The target was a carrier domain-containing protein from the Streptomycetaceae. The site at issue combined short helices with neighbouring loops, and presented several arginines among small polar and hydrophobic residues. The binder was a nanobody, numbered here sequentially, like the target, and not by antibody convention. Every structure and every effect on binding was computed, not measured.

Target sequence: MAELTEPGEPPRPSRPAAPRGPAASAGPGDPGALTGLVADVLRTPVEEVTEETGPATTSAWTSLRHVQIVSRVEQVYGIRFTGREARGCRTVGALRAALAGKLGAP

Starting nanobody: QVQLQESGGGLVQPGGSLRLSCAASGSISSFYDLGWYRQAPGKQRELVAAIVVDFGTGYADSVKGRFTISRDNAKNTVYLQMNSLKPEDTAVYYCTAYDAETGQTYWGQGTQVTVSS

Co-folded model of the target and the binder:
Amino acid sequence: MAELTEPGEPPRPSRPAAPRGPAASAGPGDPGALTGLVADVLRTPVEEVTEETGPATTSAWTSLRHVQIVSRVEQVYGIRFTGREARGCRTVGALRAALAGKLGAP
Amino acid sequence: QVQLQESGGGLVQPGGSLRLSCAASGSISSFYDLGWYRQAPGKQRELVAAIVVDFGTGYADSVKGRFTISRDNAKNTVYLQMNSLKPEDTAVYYCTAYDAETGQTYWGQGTQVTVSS
């Protein structure tokens, strides 16, 4: 019996919601934009978010929040991380470095 | 390569429980990220529960304390235990598996959950 994963069948309907972010409000040169994004997803005061913030330093950074952070960054900055890049983003600092690499830094 | 099939949805009264199952036709590697999304009519699809490799589990605030995601590697199955169900939980629920090595995301067809008296 044919299933949705048959070779000629189109991919499943739309991926998790990750619409493009507004171009003017989320530049790579605004270090506070990323920090604020992470703070918003974690429901954490922005002043508590540091470059070392991650699953090892805060219980707020759960699996679900990690998926949301990555998706929100992809949406806001108009980029896509590979799975390995996303898993390597275990701190805000690592996330910032990965984002910089996606935005055209060699 | 991986096919996912959800089951266990249905009609349930408020306060009731359901357990959703997601059977995979291929092996769900310990390296796959797993999740449950839901989409109600007229709403955006939302992630409600996830297991991400090296990050553990996580839940949306709206379901925390009521829903539990789990996996049984021997049965190649992902579960979502849903307790204390409310009418706002009414949605189609989708199981996902993400292979970080290939970048492939697999989705099930969805199973309807309706919470209504």
């Amino acid at each position: 019996m044919a299933e949705l994963t048959e070779p000629g069948e189109p991919p499943r309907p739309s991926r998790p919601a990750a619409p493009r972010g507004p171009a003017a409000s989320a530049g790579p040169g605004d270090p506070g934009a990323l920090t604020g994004l992470v703070a918003d997803v974690l429901r954490t005061p922005v002043e508590e978010v540091t470059e070392e913030t991650g699953p090892a330093t805060t219980s707020a950074w759960t699996s679900l929040r990690h998926v949301q952070i990555v998706s929100r960054v992809e949406q806001v900055y108009g980029i896509r991380f590979t799975g390995r890049e996303a898993r390597g983003c275990r701190t805000v600092g690592a996330l910032r470095a990965a984002l910089a690499g996606k935005l055209g830094a060699p | 390569q991986v096919q996912l099939q959800e089951s266990g949805g249905g009609l349930v009264q408020p306060g009731g429980s359901l357990r959703l199952s997601c059977a995979a036709s291929g092996s769900i590697s310990s390296f796959y990220d797993l999740g449950w999304y839901r989409q109600a009519p007229g709403k955006q699809r939302e992630l409600v529960a996830a297991i991400v490799v090296d990050f553990g589990t996580g839940y949306a605030d709206s379901v925390k304390g009521r829903f539990t995601i789990s996996r049984d590697n021997a049965k190649n199955t992902v579960y979502l235990q849903m307790n204390s169900l409310k009418p706002e939980d009414t949605a189609v629920y989708y199981c996902t598996a993400y292979d970080a090595e290939t970048g492939q995301t697999y989705w099930g067809q969805g199973t309807q959950v309706t919470v209504s008296s």

In the starting model, the binder's CDR2 lay around target S63, with binder F55 set against target P55, W61, S63, H66 and R90. Framework L47 covered target L64 and V67, while CDR3 residues Y98 and A100 rested on target G83. The binder's D33, D61 and E101 formed salt bridges with the target's R87, R65 and R84, respectively. Each candidate was made from the best design so far, called the template, and compared with it. All mutations were in the binder.

The interaction made by the G58N candidate was predicted to lose much of the template's strength. The binder's G58, in CDR2, had only grazed target T62, S63 and L64, and the mutant could not be placed with confidence. Glycine takes little room and permits unusual backbone angles, and either property may have mattered here.

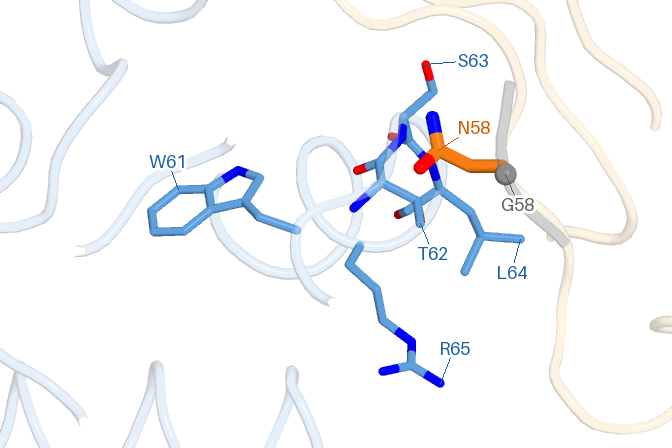
G58N laid onto the earlier pose beside target W61 through R65, with the old side chain gray, the new one orange and target residues blue, as in all close-ups. In every panel, a dashed line is a polar contact in that particular model; the text goes by what most predictions agree on, which may be fewer bonds.

With V52L, D54G and Y98V, the binder underperformed the template in the prediction. Its V52 had packed against target S63, D54 had made a backbone hydrogen bond to target R90, and Y98 had both packed on and hydrogen-bonded to target G83. No reliable pose emerged, and with three contacts altered together, the loss could not be assigned to any one.

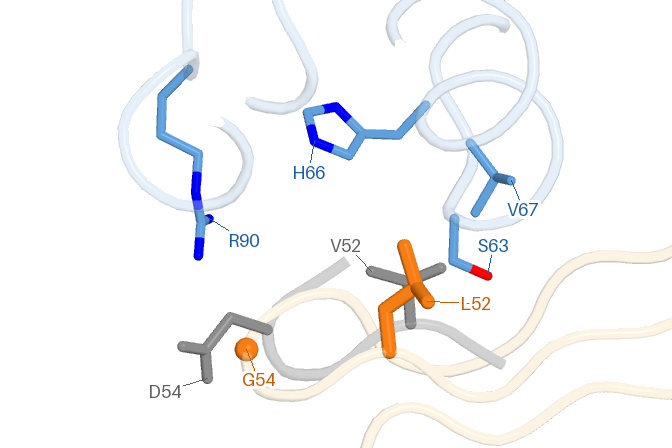
V52L and D54G with target S63, H66, V67 and R90.

Under F55Y, Y98R and A100V, predicted affinity went up. In CDR2, Y55 kept most of the phenylalanine's packing, left target W61 and gained a hydrogen bond to the backbone of target C89. In CDR3, R98 gave up target G83 for a salt bridge with E74, an acidic residue in a largely basic site, and V100 formed main-chain hydrogen bonds with target G83 and R84.

The pose shifted, so that binder Y32 settled against target G83, A86 and R87, while binder F31, D33 and V53 lost their contacts with R87. The new charge pair was a plausible contributor, though it was not tested alone. All three mutations passed into the template.

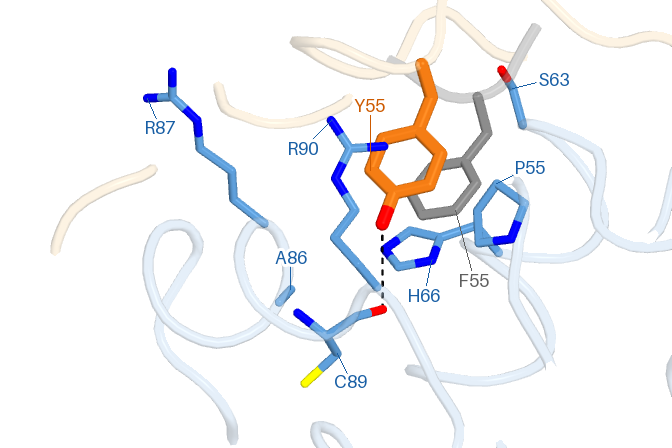
F55Y with target P55, S63, H66, A86, R87, C89 and R90.

For T57S, Y59H and E101Q, the predicted outcome was essentially no change in affinity. In the binder's CDR2, S57 gained a backbone hydrogen bond to target S63 as Y55 lost one, and position 59 stayed at the fringe of target L64. Neutral Q101 in CDR3 gave up the salt bridge to target R84, while binder D61 gained one with target R65. These exchanges may have cancelled, and the template was kept.

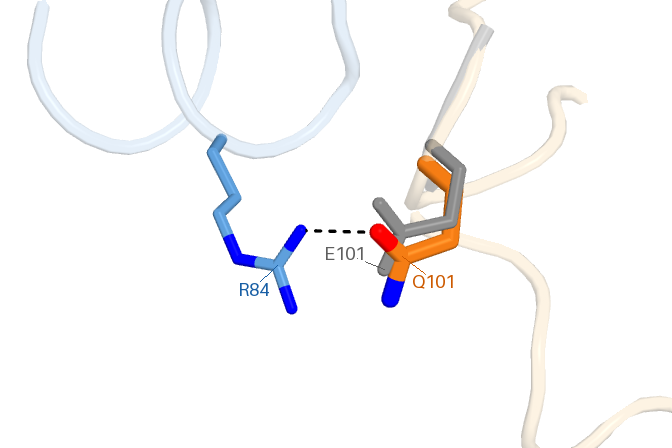
E101Q with target R84.

Given Y32L and D99I, the binder was expected to bind far worse. Its Y32, in CDR1, had lain across target G83, A86 and R87 and hydrogen-bonded to the R87 backbone, whereas D99 in CDR3 had scarcely reached target G83. The candidate had no dependable pose. Losing the ring could have contributed, but so could replacing an aspartate that may have shaped its loop.

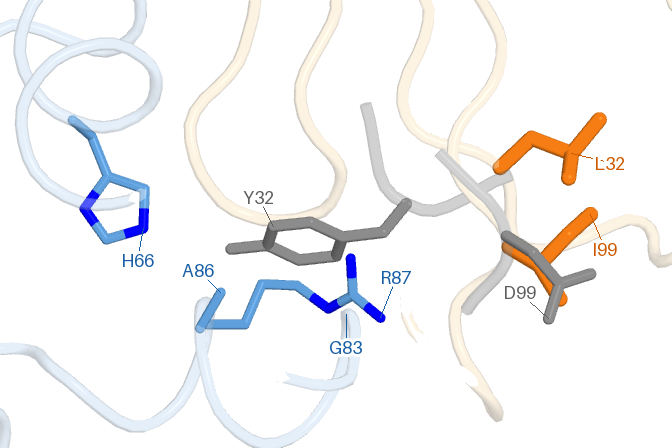
Y32L and D99I with target H66, G83, A86 and R87.

The modelled interaction of the Y32R, Y55S and G103N candidate was much weaker than the template's, again without a credible pose. The binder lost two rings at once, one against target G83, A86 and R87 and the other against target P55, S63, H66 and R90. It also acquired a positive charge where target R87 had been close, and a side chain at a CDR3 glycine that had skirted target R80 through G83. Any of these could have been costly.

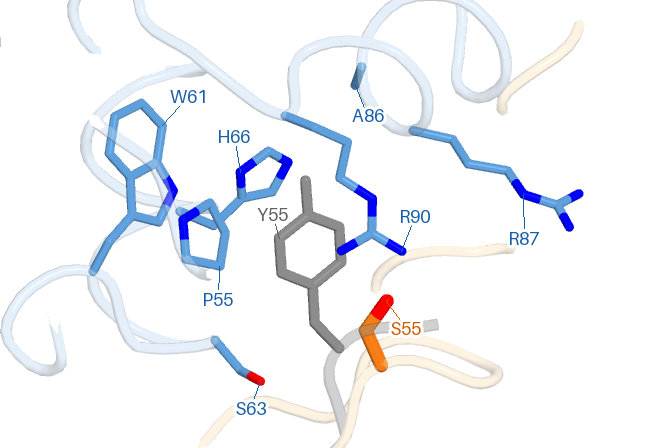
Y55S laid onto the earlier pose with target P55, W61, S63, H66, A86, R87 and R90.

Assessed alone, Y55F was predicted to outperform the template. Removing the hydroxyl cost the hydrogen bond to target C89, but the ring now reached target W61 and T62 as well as P55, S63 and H66. The pose shifted, and binder T57 and G58 gained backbone hydrogen bonds to target S63. The pocket apparently suited a nonpolar ring better, which suggested that the earlier gain had come from the CDR3 mutations that accompanied the tyrosine. The restored F55 was carried forward.

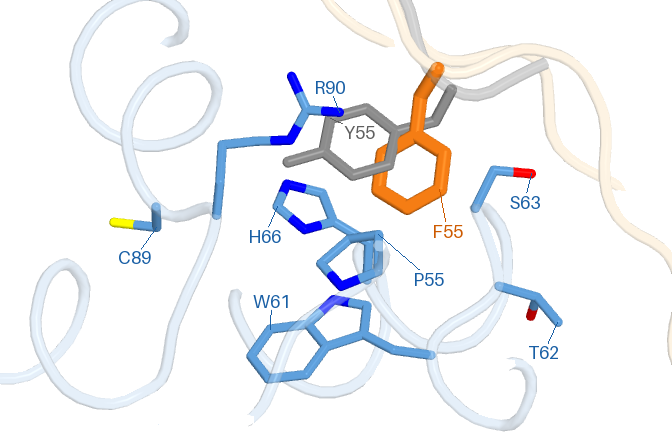
Y55F with target P55, W61, T62, S63, H66, C89 and R90.

Under R98K and V100D, computed affinity rose. The binder's K98 preserved the salt bridge with target E74 and added a hydrogen bond to the backbone of target F81. Where V100 had held only a main-chain hydrogen bond to target G83, D100 bonded to both G83 and R84 and formed a salt bridge with R87.

Aspartate is well suited to the start of a helix, where backbone NH groups are exposed, and here an arginine was also within reach. Elsewhere, binder E101 lost its bridge to target R84, while framework R45 and W107 met target E9, and W107 also reached G8. Both mutations joined the template, their separate contributions unresolved.

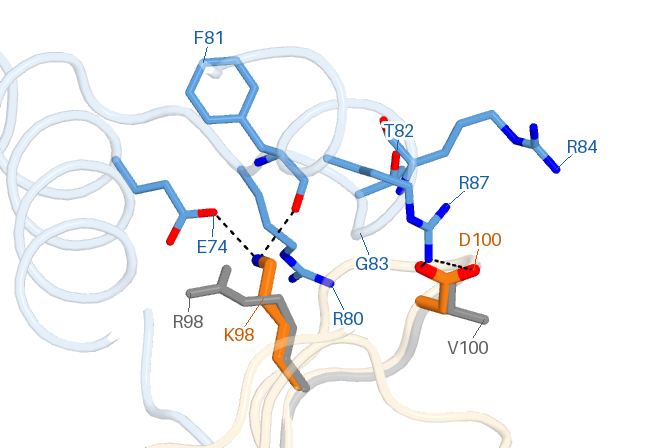
R98K and V100D, with the old binder laid onto the new pose, beside target E74, R80 through R84, and R87.

For Y32K, Y59L and K98M, the prediction was a loss of affinity. The binder's Y32 had by now been packing on target H66, G83, A86 and R87, with hydrogen bonds to H66, A86 and R90; lysine kept only a contact with the like-charged R87. Binder M98 rested on target G83, having lost the bonds to E74 and F81, and position 59 remained peripheral. The pose shifted. Removing a complementary charge while adding a repulsive one offered a reasonable explanation.

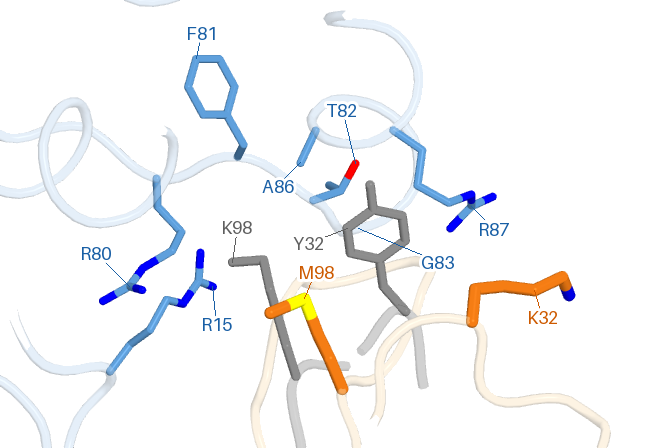
Y32K and K98M with target R15, R80 through G83, A86 and R87.

With D33T and G58D, the binder was expected to bind worse. Its T33, in CDR1, packed on target V67 just as the aspartate had. Binder D58 traded the glycine's backbone hydrogen bond to target S63 for a hydrogen bond to T62 and packing on S63 and L64, while binder Y32 lost some contact with target H66 and R90. A side chain could evidently be modelled at position 58, but its new contacts brought this candidate no net benefit.

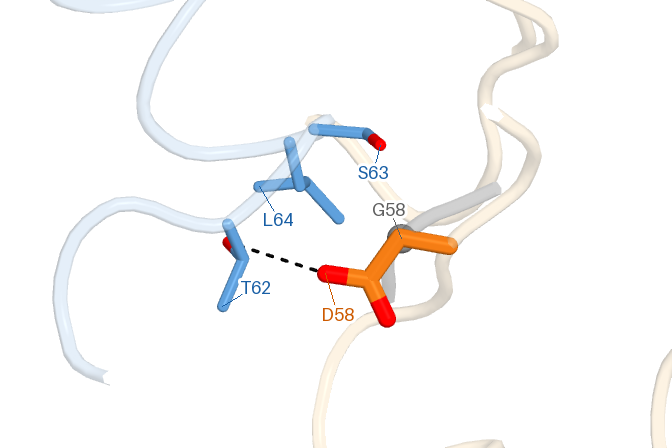
G58D with target T62, S63 and L64.

The V53F and G58T candidate was predicted to interact far more weakly than the template, and its position on the target was uncertain. Both CDR2 residues had been bonding through their backbones, V53 to target R90 and G58 to target S63. Added bulk may have disturbed the loop shape that those bonds required.

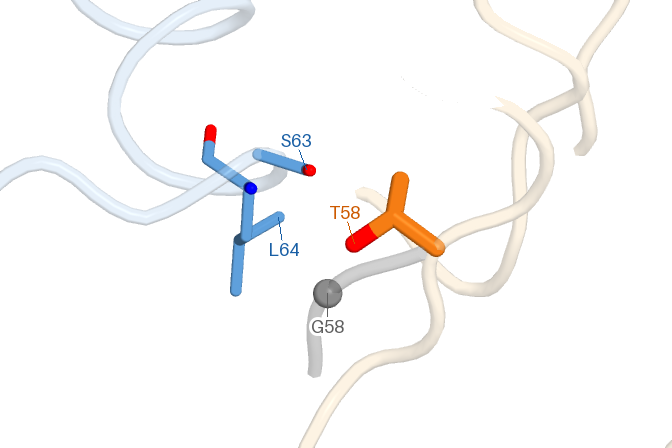
G58T with target S63 and L64.

Carrying F55N, G58V and E101N, the binder fell far short of the template in the calculation and found no convincing pose. Its E101 had been only marginally in contact with target T82. The CDR2 mutations were therefore the likelier causes, since one put a small polar amide in the pocket beside target P55, W61 and H66 and the other put a branched side chain next to target S63.

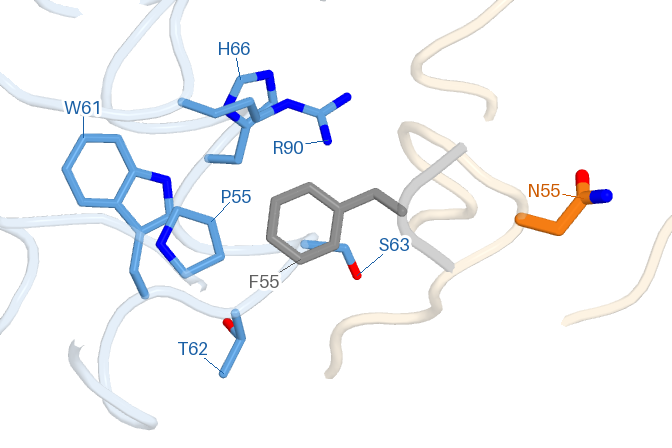
F55N laid onto the earlier pose with target P55, W61, T62, S63, H66 and R90.

Under G58Q and Q104L, predicted affinity dropped sharply, and no pose could be trusted. Leucine could not reproduce the side-chain hydrogen bonding of Q104, the CDR3 residue that had bonded to target R80. The loss also fitted the pattern at binder position 58, where every replacement had come with a poorer prediction, although only asparagine had been tested alone.

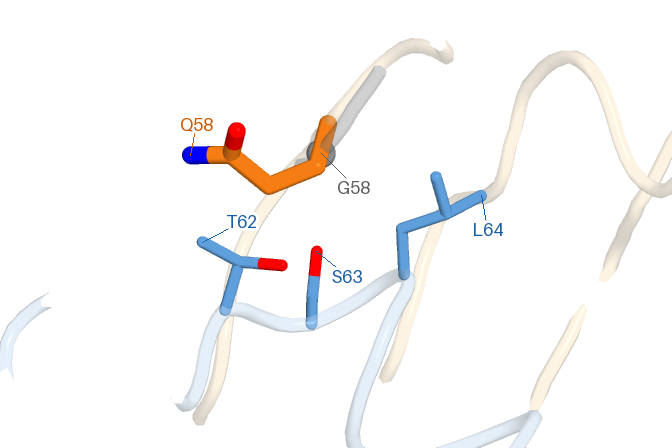
G58Q with target T62, S63 and L64.

For F55T, G103L and T105I, the computed outcome was a large loss of affinity. The binder's T55 only brushed target S63 and R87, abandoning the phenylalanine's broad packing. In CDR3, formerly marginal positions gained contacts, L103 with target R80 and T82 and I105 with R80. However, the pose shifted and binder Y32 lost its hold on target H66 and R90. Extra packing at the edge apparently could not compensate for a vacated pocket.

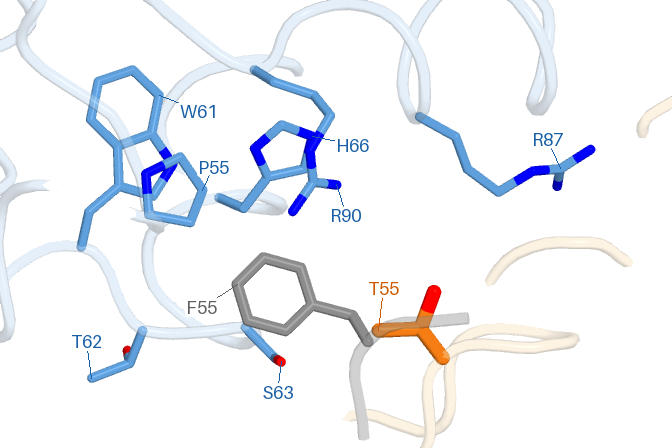
F55T with target P55, W61, T62, S63, H66, R87 and R90.

With D54S alone, the binder was predicted to bind worse. Serine kept this CDR2 position's backbone hydrogen bond to target R90 but could not form the salt bridge with target R87. Binder Y32 and V53 also lost hydrogen bonds to R90. The negative charge thus seemed useful near these two arginines, perhaps steadying neighbouring contacts as well.

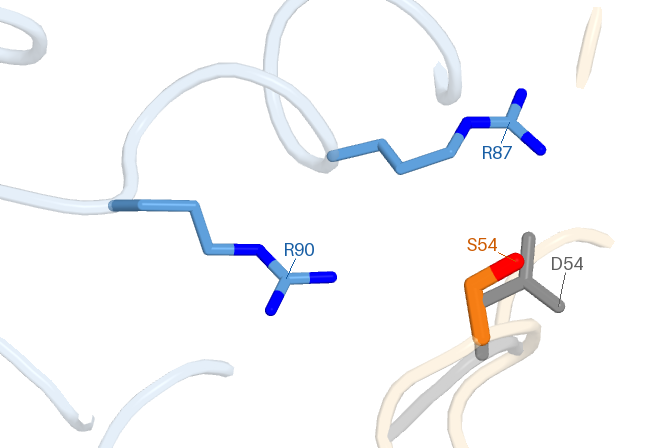
D54S with target R87 and R90.

The D33E candidate lost strength against the template in the model. Binder residue 33 packed on target V67 both before and after, so its own contacts did not explain the result. Its neighbour Y32, however, lost contacts with target H66 and R87, suggesting that the longer side chain had unsettled CDR1 despite conserving the charge.

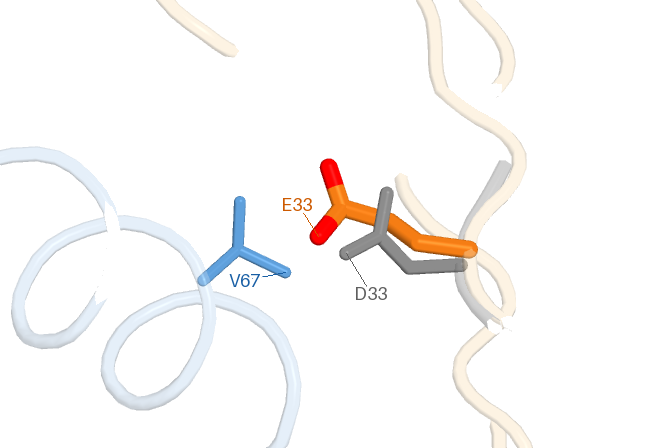
D33E with target V67.

With Y32A, F55I and T105S, the binder was predicted to perform about like the template, which was retained. Binder A32 kept only packing on target G83 and R87, and S105, replacing a marginal threonine, made no lasting contact. Binder I55 still packed against target P55, S63, H66 and R90, while V52 gained contacts with target S63 and H66. In this combination neither ring was indispensable, possibly because isoleucine still filled much of the pocket and alanine let CDR2 settle differently.

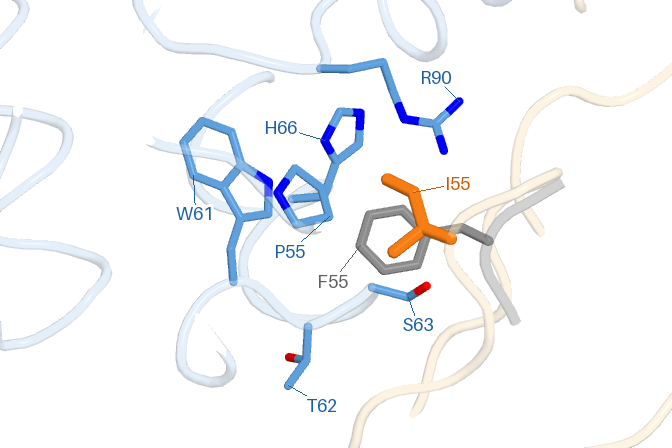
F55I with target P55, W61, T62, S63, H66 and R90.

The best design overall was the template established by R98K and V100D. It differed from the start only by Y98K and A100D, yet was predicted to bind far better, with a confidently modelled interface.

Final nanobody: QVQLQESGGGLVQPGGSLRLSCAASGSISSFYDLGWYRQAPGKQRELVAAIVVDFGTGYADSVKGRFTISRDNAKNTVYLQMNSLKPEDTAVYYCTAKDDETGQTYWGQGTQVTVSS

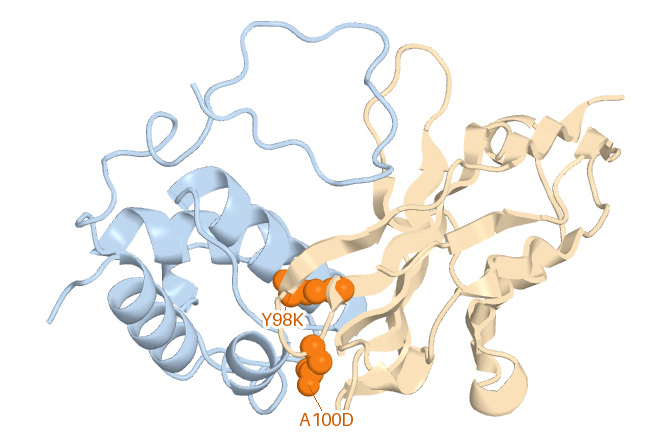
The whole final complex, with the target pale blue, the binder pale orange and the side chains that differ from the start shown as orange spheres.

The predictions favored a binder that combined a hydrophobic anchor with well-placed charges. The anchor was binder position 55, against target P55, W61 and H66. Phenylalanine was preferred to tyrosine there, isoleucine was tolerated in one combination, and small polar residues appeared only in much poorer candidates. Beside it, the backbone of binder G56, T57 and G58 bonded to target S63, and position 58 was best left as glycine.

The favored charges were a positive side chain at binder position 98, facing target E74, and aspartates at 54 and 100, facing target R87. Binder Y32 spanned the surface between target H66 and R87 but could give way to alanine in one setting, and position 33 did best as aspartate. The predictions argued against small polar groups in the pocket, added bulk along the CDR2 backbone, positive charge at binder position 32, and the loss of the charge pairs with target E74 and R87.